Researcher: The target is a STAS domain-containing protein from Pseudomonadota: MLVLPATVGISDARDVLRLLKQALVREPADQLVIDAGGLHDFDSSVLAVLLECRRLAQASGRSFAMRSPPSRLSQLARLHGVQELLGLNGEPAASVAPA

The starting minibinder is: SNKRKFIFFLYLLAFYLGLPEAAEELRKQLEKLGEDELEEFLKSEEGKEIFEKLEKAKKNDKGLEEIFKEFDKLAEEYLKN

Modeller: All structures and binding effects here are computed from modelled interfaces rather than measured.

Researcher: What do L19M, E25Y and E65D do to the binder?

Modeller: Originally, Leu19 touches target Leu17, Ala48 and Glu52, Glu25 forms a salt bridge with target Arg54, and Glu65 meets target Ile10. Predicted binding is about unchanged, so the starting design stays. Met19 adds target Ala13 and Val49, Tyr25 trades the bridge for target Leu85, and Asp65 only grazes Ile10. Gains and losses may cancel.

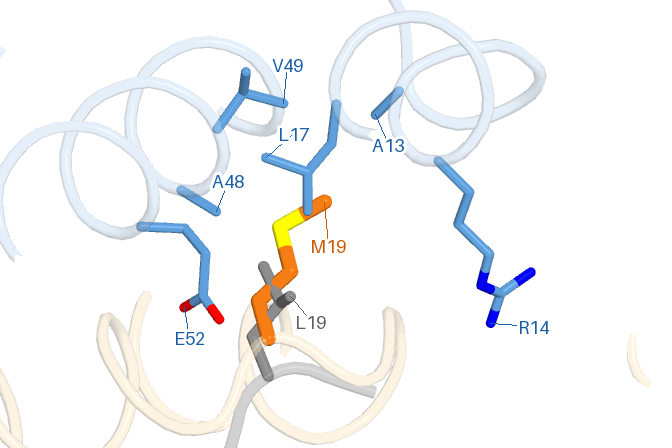
L19M, with the old side chain gray, the new one orange, and target residues including Leu17, Ala48 and Glu52 blue. Throughout, dashed lines are the polar contacts of just the one model drawn; only those that persist from model to model count as bonds in the text.

Researcher: Binder Leu10, in helix 1, lies against target Leu47, Ala48, His80 and Val82. What about L10V?

Modeller: This candidate is predicted to bind more weakly. Valine keeps only His80, probably being too short to span the patch.

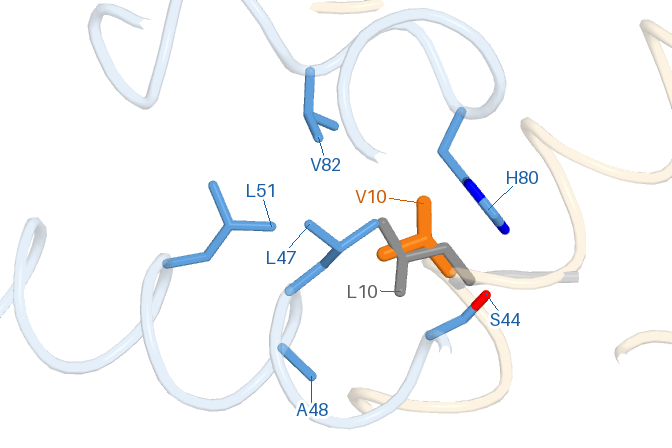
L10V beside target Leu47, Ala48, His80 and Val82.

Researcher: And L10I, against that same patch?

Modeller: It is computed to be unfavorable. Isoleucine retains target Leu47, Ala48 and His80 but loses Val82. Branching near the backbone may fit poorly here.

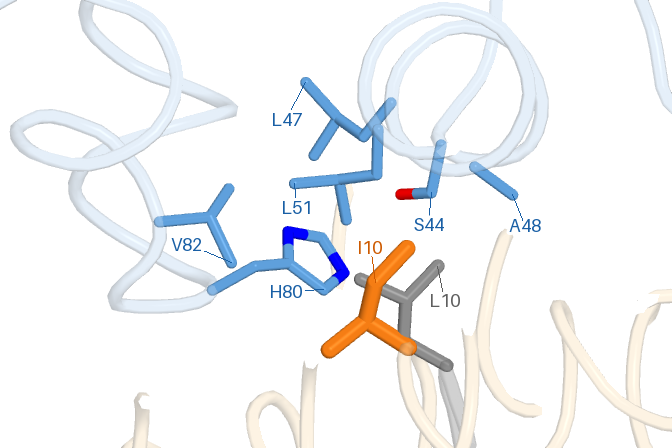
L10I with target Leu47, Ala48, His80 and Val82.

Researcher: Binder Asp72, in helix 5, touches target Asp43 and hydrogen-bonds to the Ser44 backbone. How does D72E fare?

Modeller: It is computed to be roughly neutral and is not kept. Glutamate adds a hydrogen bond to Ser44, perhaps offset by repulsion from Asp43.

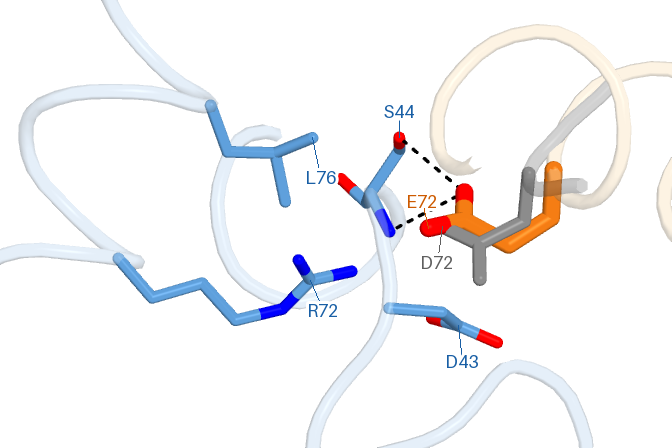
D72E near target Asp43 and Ser44.

Researcher: What about L13K, where the binder's helix 1 leucine rests on target Ile10, Ser44 and Ser45?

Modeller: The candidate is predicted to bind more tightly and becomes the best design so far. Lysine keeps the Ile10 contact, hydrogen-bonds to both serines and forms a salt bridge with target Asp43. Its hydrocarbon stem and charged tip appear to suit this mixed surface.

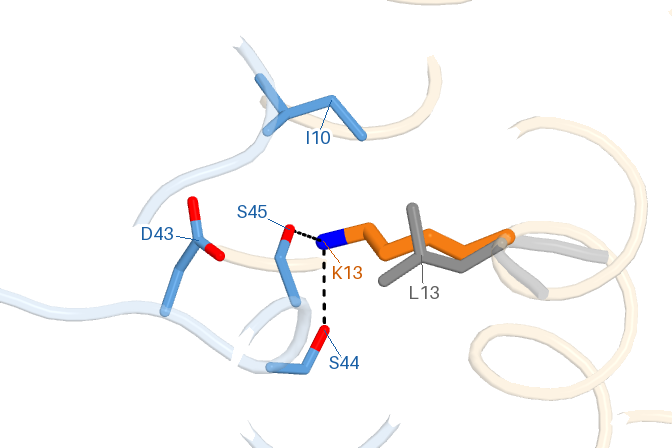
L13K among target Ile10, Asp43, Ser44 and Ser45.

Researcher: With Lys13 carried forward, what does E76D do to binder Glu76's salt bridge with target Arg72?

Modeller: Predicted binding hardly moves, and the substitution is set aside. Aspartate keeps the bridge, so either length seems adequate.

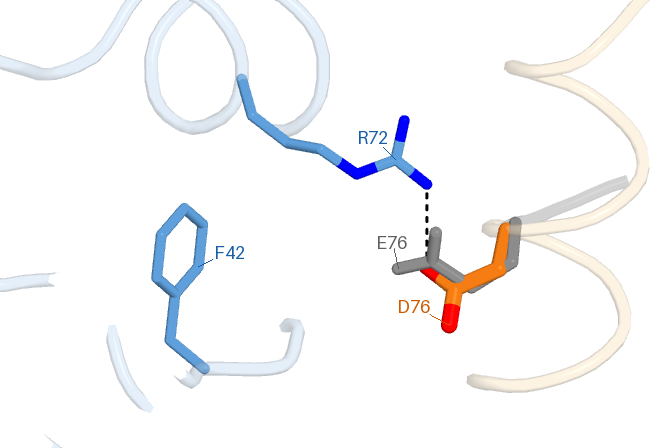
E76D near target Phe42 and Arg72.

Researcher: How about L10I, L19F and L26P together?

Modeller: Binder Leu10 now touches target Ser44, Leu47 and His80, Leu19 has its original partners, and Leu26 meets target Leu51. The combination is computed to be unfavorable. Those contacts persist, and Phe19 adds target Arg14 and Val49. Proline may strain helix 2, and L10I was unfavorable earlier, but neither is isolated here.

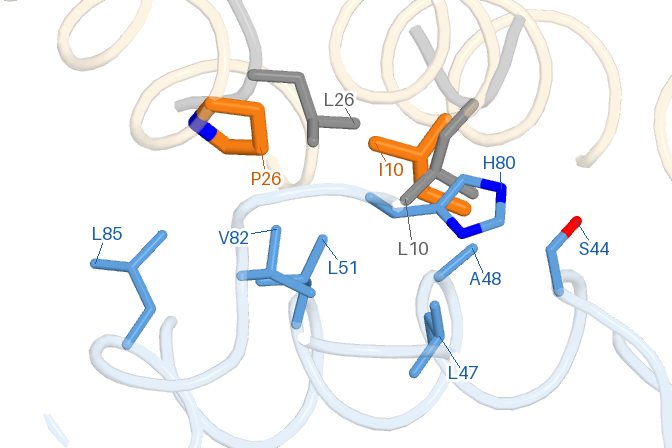
L10I and L26P with target Leu47, Leu51 and His80.

Researcher: And K3Q, L26I and E76D?

Modeller: Binder Lys3 only brushes target Arg78 and Leu79, Leu26 touches target Leu51, and Glu76 pairs with target Arg72. This candidate is predicted to bind more tightly, so all three enter the best design so far. Gln3 hydrogen-bonds to the Arg78 backbone, while Ile26 and Asp76 keep their partners. The new bond may help, but its effect cannot be separated from the accompanying changes.

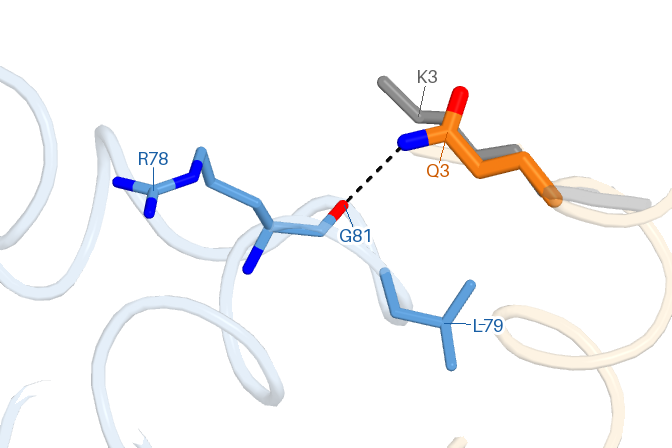
K3Q beside target Arg78, Leu79 and Gly81.

Researcher: Binder Gly18 sits in a loop without lasting target contact. What does G18I do?

Modeller: It is computed to be strongly unfavorable. Isoleucine reaches target Ala13, which doesn't explain the loss. The loop may need glycine's backbone freedom.

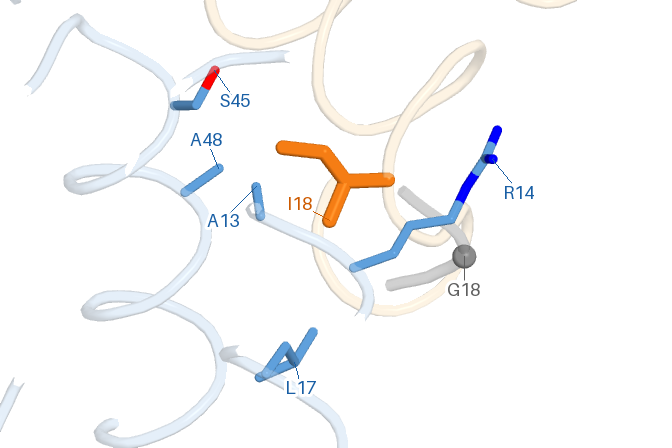
G18I near target Ala13, Arg14 and Leu17, with the old binder overlaid on the new pose.

Researcher: What happens with L33H, D72N and Y78E?

Modeller: Binder Leu33 has no stable target partner, Asp72 hydrogen-bonds to target Ser44, and Tyr78 touches target Leu79. The candidate is predicted to bind more weakly. His33 stays unengaged and Glu78 keeps its contact, but Asn72 bonds to target Asp43 instead, and binder Lys13 loses target Ile10 and Ser45. Disturbing that network may be the cost.

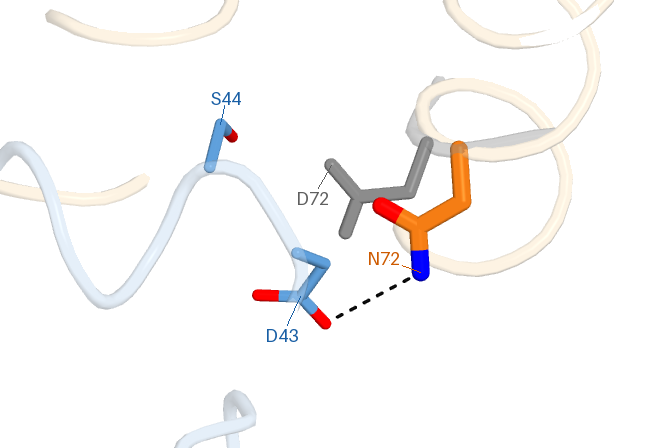
D72N beside target Asp43 and Ser44.

Researcher: What of L10M, Q29G and D72A?

Modeller: Binder Leu10 contacts target Ser44, Leu47, His80 and Val82, Gln29 meets target Gly81 and Leu85, and Asp72 bonds to Ser44. Together the substitutions are computed to be highly unfavorable. Met10 exchanges Ser44 for target Ala48 and Leu51, Gly29 loses contact, and Ala72 gives up the hydrogen bonds. Releasing Ser44 and loosening helix 2 with glycine could both contribute.

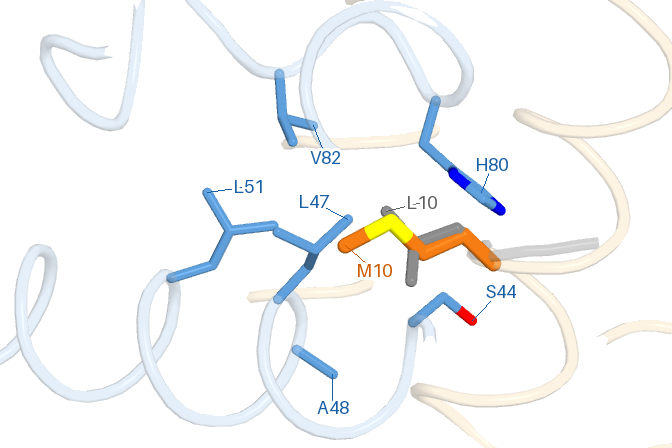
L10M among target Leu47, Ala48, Leu51 and His80.

Researcher: And Y78E alone, where the binder's tyrosine leans on target Leu79?

Modeller: Predicted binding stays about level, and tyrosine is retained. Glutamate keeps the contact. This suggests that the earlier loss involving Y78E owed more to D72N or L33H.

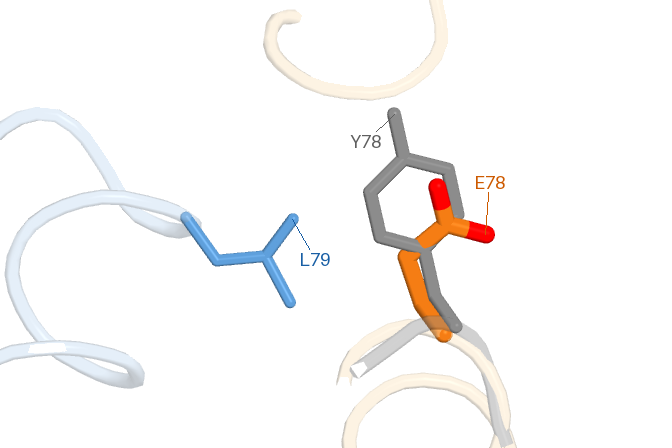
Y78E against target Leu79.

Researcher: How do K13H, E65P and A75I fare?

Modeller: Binder Lys13 engages target Ile10, Asp43, Ser44 and Ser45, Glu65 also touches Ile10, and Ala75 skims target Leu76, Leu79 and His80. The candidate is predicted to bind much more weakly. Ile75 settles against Leu76 and Leu79, but His13 lacks lysine's salt bridge and hydrogen bonds, and Pro65 scarcely reaches Ile10. The lost bonds and a proline in helix 5 are both plausible causes.

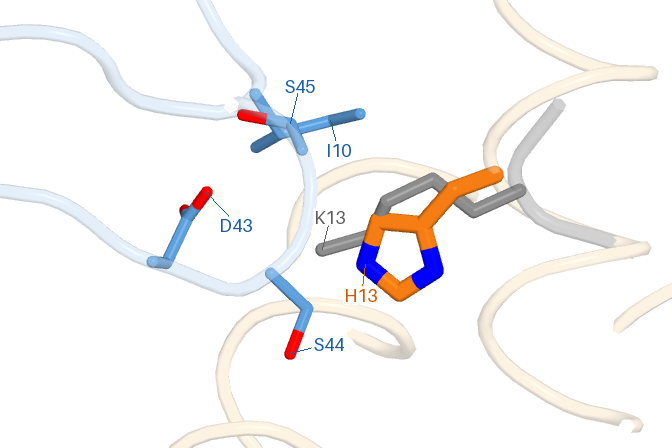
K13H with target Ile10, Asp43, Ser44 and Ser45.

Researcher: Binder Ile7 covers target His80 and Gly81. What about I7D?

Modeller: The substitution is computed to be unfavorable. Aspartate keeps His80 and hydrogen-bonds to the Gly81 backbone, which probably fails to repay the cost of partly burying a charge.

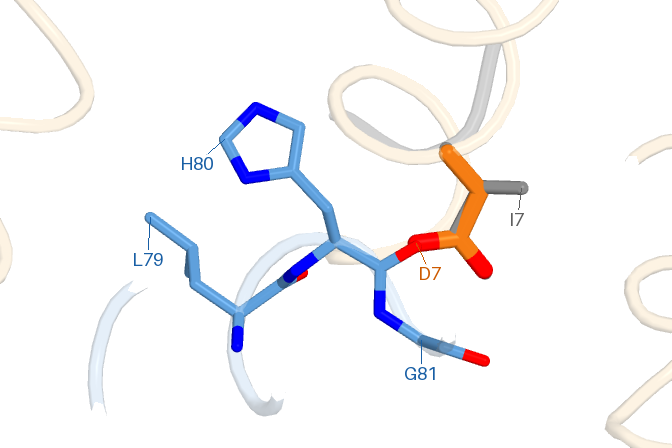
I7D near target His80 and Gly81.

Researcher: And Q29M, D72L and Y78F?

Modeller: Binder Gln29 touches target Gly81 and Leu85, Asp72 bonds to target Ser44, and Tyr78 meets target Leu79. This candidate is predicted to bind far more weakly. Its placement is too uncertain to read contacts, though a leucine side chain could not supply Asp72's hydrogen bonds.

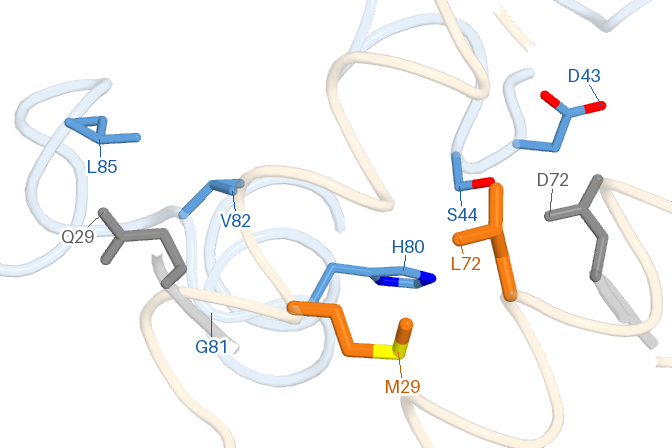
D72L and Q29M overlaid on the earlier design's pose, near target Asp43, Ser44, Gly81 and Leu85.

Researcher: The binder's own Leu79 nestles against target Arg72, Gln75, Leu76 and Leu79. What does L79F do?

Modeller: It is computed to be unfavorable. Phenylalanine loses Arg72 while keeping the rest, so the ring may match this surface less well.

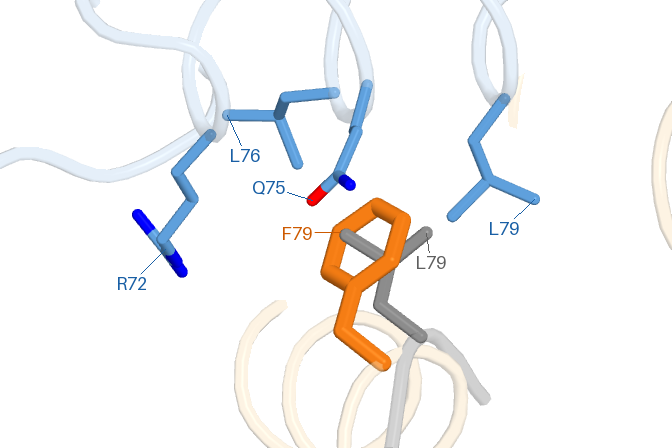
L79F among target Arg72, Gln75, Leu76 and Leu79.

Researcher: What if Q3I and E21L accompany L79F?

Modeller: Binder Gln3 bonds to the target's Arg78 backbone, Glu21 touches target Arg55, and binder Leu79 sits as just described. The combination is predicted to bind more weakly. Leu21 adds target Glu52 and Leu56, but Ile3 loses the hydrogen bond and Phe79 keeps only target Gln75 and Leu76. Those losses may outweigh the gains.

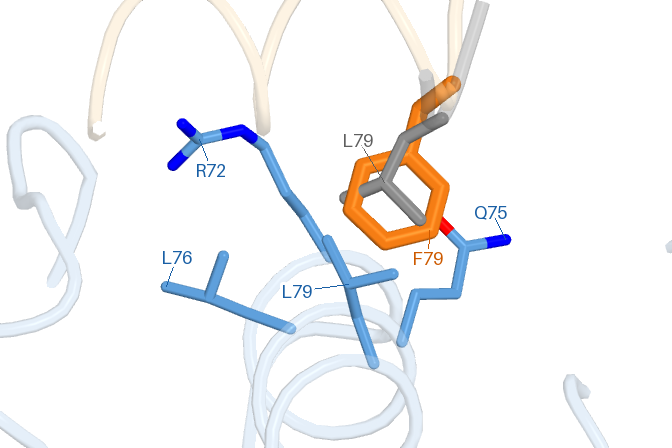
L79F beside target Arg72, Gln75, Leu76 and Leu79.

Researcher: Which design is best overall?

Modeller: The one carrying K3Q, L13K, L26I and E76D. It has a confidently modelled interface and is predicted to bind much more tightly than the start: SNQRKFIFFLYLKAFYLGLPEAAEEIRKQLEKLGEDELEEFLKSEEGKEIFEKLEKAKKNDKGLEEIFKEFDKLADEYLKN

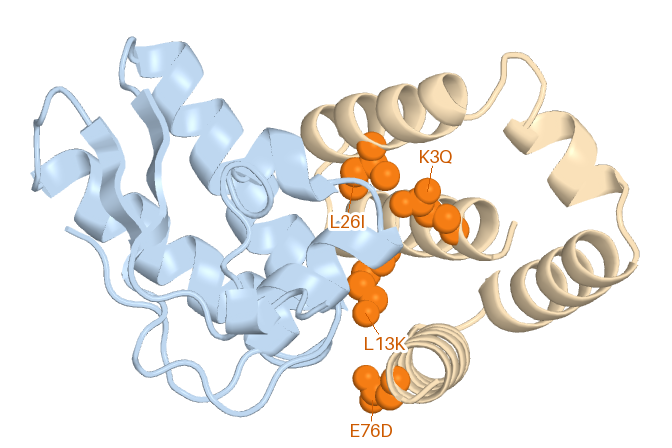
The final complex, with the target pale blue, the binder pale orange and the side chains changed from the start as orange spheres.

Researcher: What does this target want from a binder?

Modeller: The predictions favor polar partners for target Asp43, Ser44 and Ser45: lysine at binder position 13 and an acidic hydrogen-bond acceptor at 72. They also favor well-fitted aliphatic side chains, with binder Ile7 and Leu10 around target His80, and binder Leu79 against target Leu76 and its neighbours. Either acid at binder position 76 pairs with target Arg72, and position 78 tolerates glutamate. Binder Gln3 and Ile26 are supported only in combination.

On the binder, the predictions argue against valine or isoleucine at 10, aspartate at 7, phenylalanine at 79 and isoleucine in place of Gly18. Prolines in helices also look risky, although they appear only alongside other substitutions.